The target is a DUF3870 domain-containing protein from Eubacteriales.

Target sequence: MKYPNNSILVVGQAKPSRDDAIYMTHGEFYISLVVERDSGWILDVECNTILSVTSDFVASMFVGKNLRTDLQVLEAEIRSRYFALTQKPLIACMKDAYHRYIAVTGEN

Starting minibinder sequence: SDKKKVKAYRKKLKKLRKYLWRRSKKLLKKVKDKEQRRFLRRARIFLRANKERIKTSNDLKFFEDLNKYLGTIVKEFKKLA

Co-folded model of the target and the binder:
């Protein structure tokens, strides 16, 4: 299986606010994105969440989106549908993963 | 030209997406392996996310990339059968 041969993994990271309860229980928040390198196509996603329903919901927002073009759409969807202490961390993680992806691919 | 190619891809990929959508549902009833089930669920999200773009896009590169990836999904679904 499973991913096209030219897929890459980009990992985004964000710290919750010092005052957030999530920082005391989870530490740093991570998002791993499997991306088709040439197109920016998000093929898979996983976050360091404990609950499978949360992971599945994040996948429902991200998989099939394009990391090059859909950041604003993704941010809007997170703000409107993902109500957790990790909302802002998830947005930050996504943006960090985007910057990683651009750094790896943007000079070509 | 490119307009003819886009039109042909749209017709082909509308049918292929619908087939894979139905096939993945049937496979989820049979497949027990957690990693294979994860793949099927991710494939279904991908297929849903691109349903409208197949109808509306005029971007030849989008269709070429989608055709390639859906071809990969077909091959992987055959391994699960």
């Amino acid at each position: 299986m499973k991913y096209p041969n030219n897929s890459i993994l980009v990992v985004g990271q964000a710290k919750p606010s010092r005052d957030d309860a999530i920082y005391m229980t989870h530490g740093e928040f991570y998002i791993s994105l499997v991306v088709e390198r040439d197109s920016g196509w998000i093929l898979d996603v996983e976050c360091n969440t404990i609950l499978s329903v949360t992971s599945d919901f994040v996948a429902s927002m991200f998989v099939g989106k394009n990391l090059r073009t859909d950041l604003q759409v993704l941010e809007a969807e997170i703000r409107s549908r993902y109500f957790a202490l990790t909302q802002k961390p998830l947005i930050a993680c996504m943006k960090d993963a985007y910057h990683r992806y651009i750094a790896v691919t943007g000079e070509n | 030209s490119d307009k003819k190619k886009v039109k042909a891809y749209r017709k082909k990929l509308k049918k292929l997406r619908k087939y894979l959508w139905r096939r993945s549902k049937k496979l989820l009833k049979k497949v027990k392996d957690k990693e294979q089930r994860r793949f099927l669920r991710r494939a279904r999200i991908f297929l849903r996310a691109n349903k409208e773009r197949i109808k509306t896009s005029n971007d030849l590169k989008f269709f070429e990339d989608l055709n390639k990836y859906l071809g990969t999904i077909v091959k992987e679904f055959k391994k699960l059968a």

All structures here are models, and every effect on binding is predicted from them rather than measured.

## Step 1: L80M

For binding to the target, L80M is predicted to be inconsequential. Neither leucine nor methionine keeps a steady hold on the target from this position in binder helix 3. Elsewhere, binder R42 gains a salt bridge to target D56 and binder E76 meets target K2, to no net benefit. The starting design remains the incumbent.

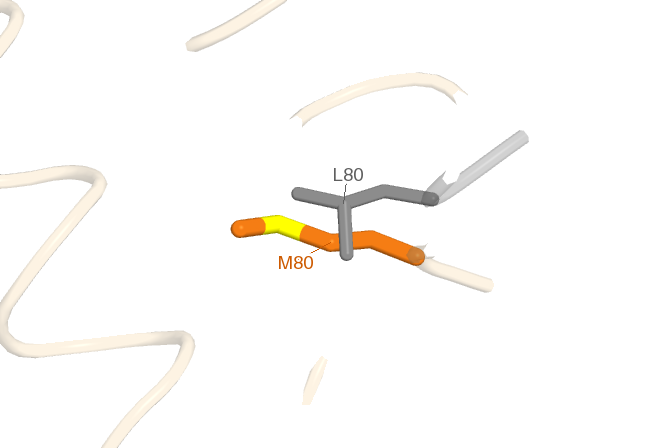
L80M, with the old side chain gray and the new one orange; target residues, otherwise blue, are too distant to appear. Each close-up shows one of several predicted models, with close polar atoms joined by dashes; the text goes by what most predictions agree on, which may be fewer bonds.

## Step 2: R53F

Against the incumbent, R53F computes as negative for binding. The arginine, on binder helix 2, forms a salt bridge with target D70, whereas the phenylalanine cannot be placed with confidence. Losing the charge pair is the likely cost, and R53 stays.

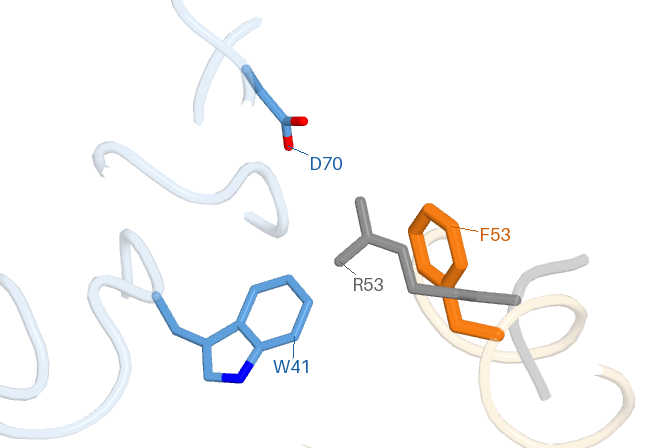
R53F beside target W41 and D70.

## Step 3: A49N

All told, the A49N variant is predicted to bind far more strongly, and it becomes the incumbent. The alanine on helix 2 simply rests against target G64, while asparagine hydrogen-bonds to the backbone of target S60 and V63. A short amide seems well suited to this stretch of accessible main chain, whose polar groups a methyl cannot satisfy.

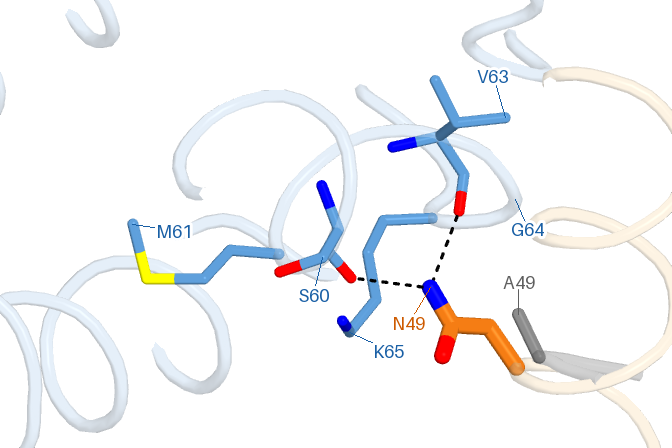
A49N with target S60, M61, V63, G64 and K65.

## Step 4: D65Q

For predicted binding, D65Q makes little difference. The aspartate on helix 3 lies against target S39 and W41, and glutamine keeps only S39. The negative charge therefore looks dispensable, but the incumbent keeps D65.

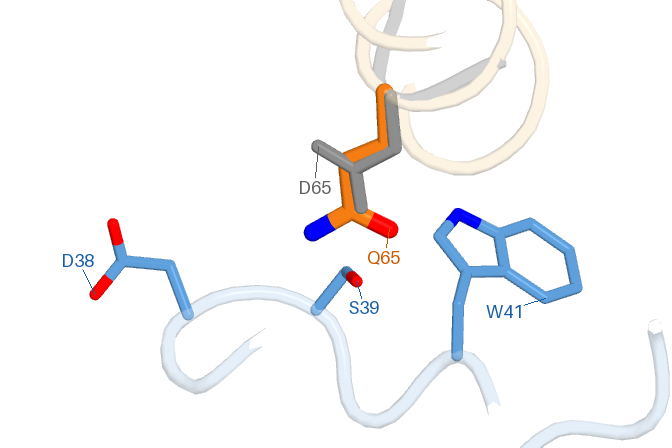
D65Q near target D38, S39 and W41.

## Step 5: R53Y and D65N

Computed against the incumbent, R53Y with D65N is strongly negative for binding and is dropped. The original residues supply the salt bridge to target D70 and the packing against target S39 and W41; neither replacement has a reliable modelled position. Steps 2 and 4 cast suspicion on losing the arginine, though neither of these changes is tested alone.

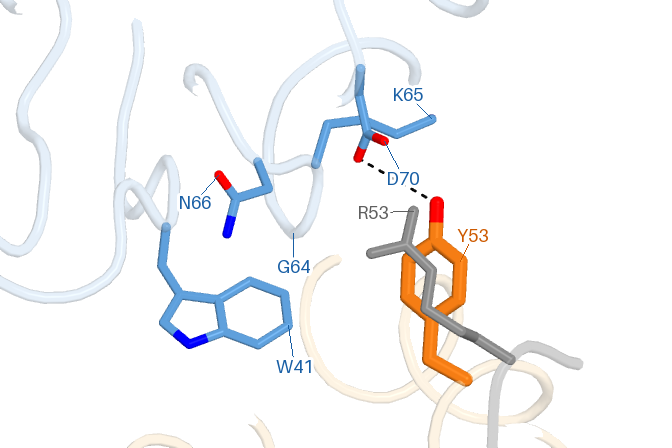
R53Y among target W41, G64, K65, N66 and D70.

## Step 6: T72F

Overall, the T72F variant is expected to bind much more strongly, and it takes over as incumbent. Threonine on helix 3 only grazes target P4, but phenylalanine lies across target K2, Y3 and P4. The ring probably buries a part of the target's N-terminal loop that the small polar side chain leaves uncovered.

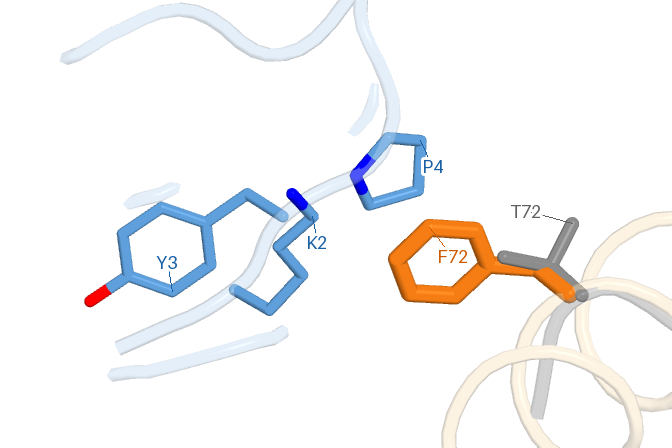
T72F against target K2, Y3 and P4.

## Step 7: R42L and F62Y

For binding, R42L with F62Y is predicted to be beneficial, and both are carried forward. On helix 2, leucine gives up the arginine's salt bridge to target D44, still packs against that residue, and adds target M1. On helix 3, tyrosine sits against target W41 as phenylalanine does.

Target W41 also gains a backbone hydrogen bond with binder D65 and contact with binder L66, while losing binder N50. Better packing around either target M1 or W41 could explain the gain, so the credit belongs to the pair.

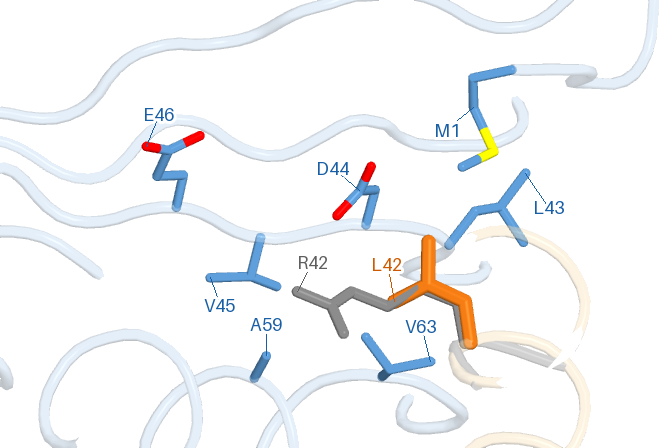
R42L with target M1, L43, D44, V45, E46, A59 and V63.

## Step 8: F46Q and D65N

Relative to the incumbent, the computed outcome of F46Q with D65N is negative for binding. F46, on helix 2, covers target W41, L43 and G64. Glutamine hydrogen-bonds to target W41 and the backbone of I42 and G64, and touches V63 and G64, but leaves L43. Binder N65 still meets target W41, without the backbone hydrogen bond or the contact with target S39.

The new polar bonds may not repay the lost aromatic packing and the cost of burying an amide, although the two changes cannot be separated. Neither is kept.

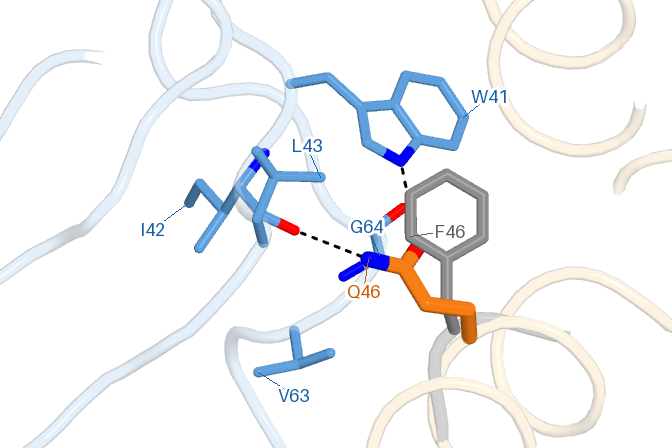
F46Q among target W41, I42, L43, V63 and G64.

## Step 9: L66W

On balance, the L66W variant is predicted to bind more weakly. Both side chains reach target W41 from helix 3, but with tryptophan, binder D65 loses its backbone hydrogen bond to that residue. The bulky indole may disturb the local fit, and L66 stays.

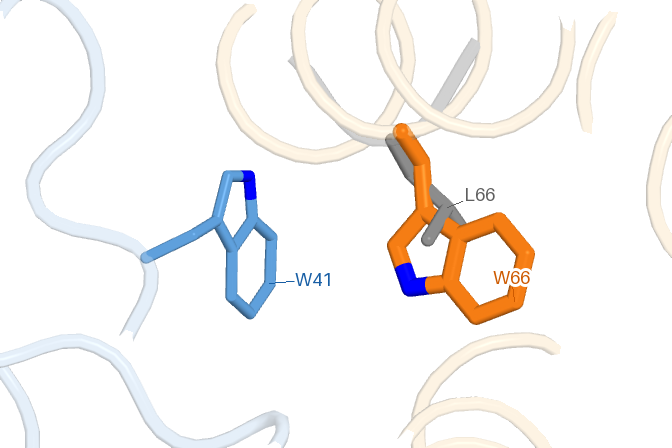
L66W next to target W41.

## Step 10: F46M

For modelled binding, F46M is very harmful and is set aside. Methionine retains target G64 but loses the ring's contacts with target W41 and L43, and the backbone hydrogen bond of binder D65 goes too. Taken with step 8, this suggests that the patch needs a broad, flat side chain, and that hydrophobicity alone is insufficient.

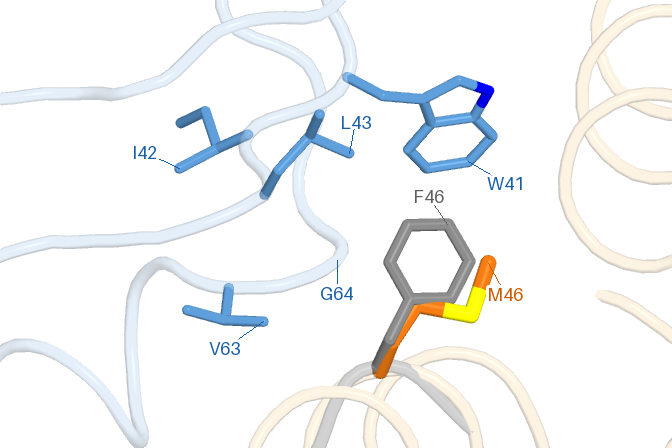
F46M with target W41, I42, L43, V63 and G64.

## Step 11: K61N and Y69W

Compared with the incumbent, K61N with Y69W computes as strongly negative for binding, so neither is retained. Both sit on helix 3. The lysine only brushes target D38, and asparagine finds no lasting partner. Tryptophan touches target P4 and L43 just as tyrosine does, but binder F46 loses target L43 and binder F39 shifts from target M1 to K2. Crowding by the larger ring is plausible, though K61N may also contribute.

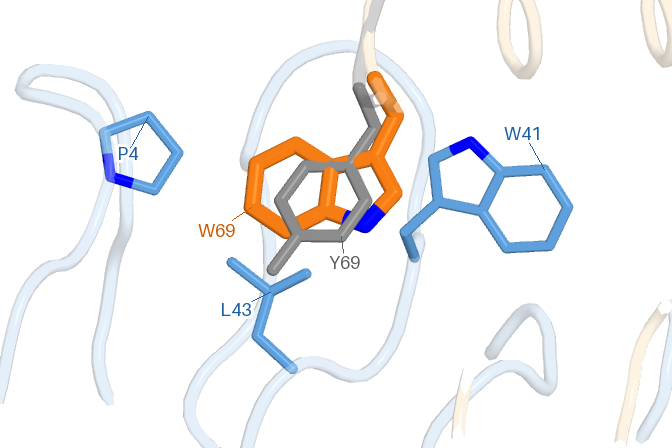
Y69W beside target P4, W41 and L43.

## Step 12: N49R

All told, the N49R variant is expected to bind far more weakly. Arginine keeps the backbone hydrogen bonds to target S60 and V63 and adds one to M61, but brings its positive charge close to target K65. Binder N50 and D65 also lose their backbone hydrogen bonds with target G64 and W41, respectively. Repulsion and extra length probably outweigh the added bond, and N49 stays.

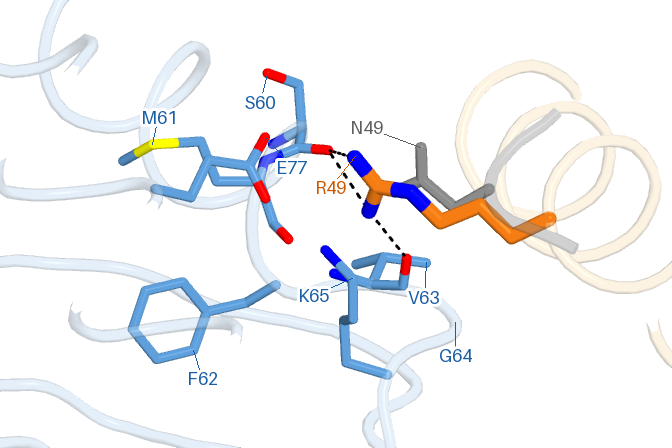
N49R with target S60, M61, F62, V63, G64, K65 and E77.

## Step 13: Y69M

For binding to the target, Y69M is predicted to be of little consequence. Methionine preserves the tyrosine's packing against target P4 and L43 and also reaches W41. Unlike binder position 46, this site apparently accepts a flexible hydrophobic chain in place of a ring. The incumbent keeps Y69.

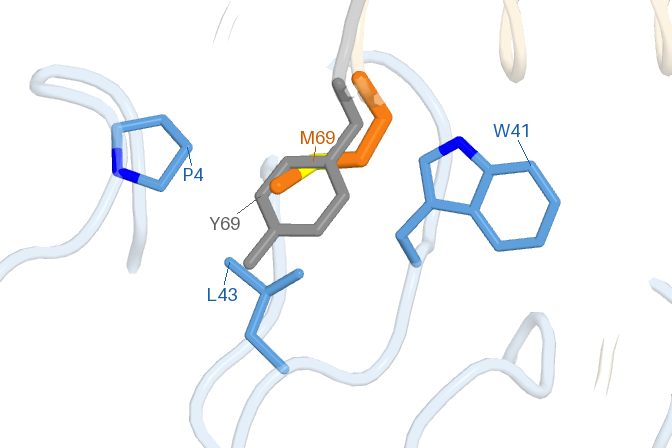
Y69M near target P4, W41 and L43.

## Step 14: I45A and R53Q

Against the incumbent, the computed result of I45A with R53Q is strongly negative for binding, and the pair is dropped. Isoleucine on helix 2 spans target S60 and V63, while alanine reaches only V63. Glutamine gives up the salt bridge to target D70 and holds nothing steadily in its place. Binder R38, F39 and L42 all lose target M1 as well. The result fits the other replacements of R53, but the smaller side chain at binder position 45 may share the blame.

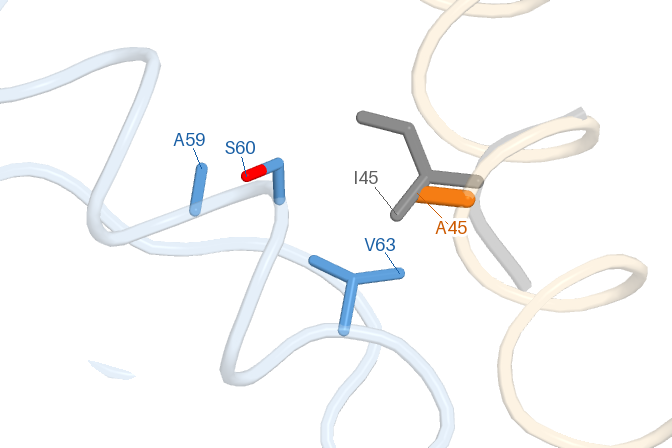
I45A facing target A59, S60 and V63.

## Step 15: F39W

Overall, the F39W variant is predicted to bind about as well as the incumbent. Phenylalanine on helix 2 rests on target M1, whereas tryptophan lies against target K2 and hydrogen-bonds to its backbone. Binder R38 and L42 lose target M1, and binder E76 loses target K2. This looks like an even trade, and F39 stays.

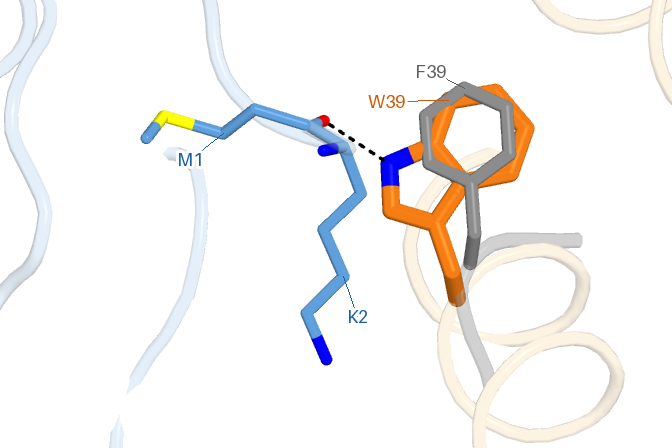
F39W beside target M1 and K2.

## Step 16: I45Y

For predicted binding, I45Y is essentially neutral and is not adopted. Tyrosine keeps the isoleucine's contacts with target S60 and V63 and extends to A59, while binder R38 gains a hydrogen bond to the backbone of target V45. There seems to be room for a ring, but the contacts do not explain why it brings no gain.

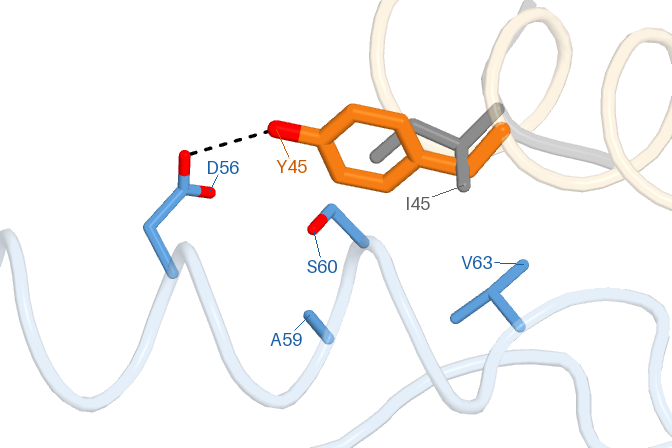
I45Y with target D56, A59, S60 and V63.

## The resulting design

The best design of the series carries R42L, A49N, F62Y and T72F. It is predicted to bind far better than the start, and its interface is modelled with confidence.

Final sequence: SDKKKVKAYRKKLKKLRKYLWRRSKKLLKKVKDKEQRRFLRLARIFLRNNKERIKTSNDLKYFEDLNKYLGFIVKEFKKLA

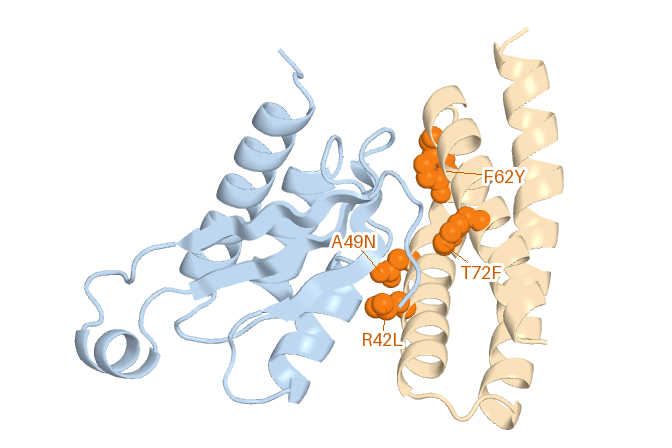
The whole final complex, with the target pale blue, the binder pale orange and the side chains that differ from the start as orange spheres.

## What this target wants from a binder

On binder helix 2, the predictions favor a short, neutral amide at 49 to bond with the backbone of target S60 and V63, phenylalanine at 46 over target W41, L43 and G64, and arginine at 53 opposite target D70. Binder position 45 does about equally well with isoleucine or tyrosine, and 39 with phenylalanine or tryptophan.

On helix 3, they favor an aromatic ring at 72 across target K2, Y3 and P4, leucine at 66 against target W41, and tyrosine or methionine at 69. Binder L42 and Y62 are favored as a pair, with their separate contributions unknown.

The predictions argue against a long, positive side chain at binder position 49, loss of the ring at 46, and tryptophan at 66. Every variant lacking binder R53 also fares worse. Tryptophan at 69, alanine at 45 and asparagine at 61 or 65 are less certain liabilities, since each appears only alongside another change. Added contacts do not in themselves predict stronger binding, particularly when they displace those of neighboring side chains.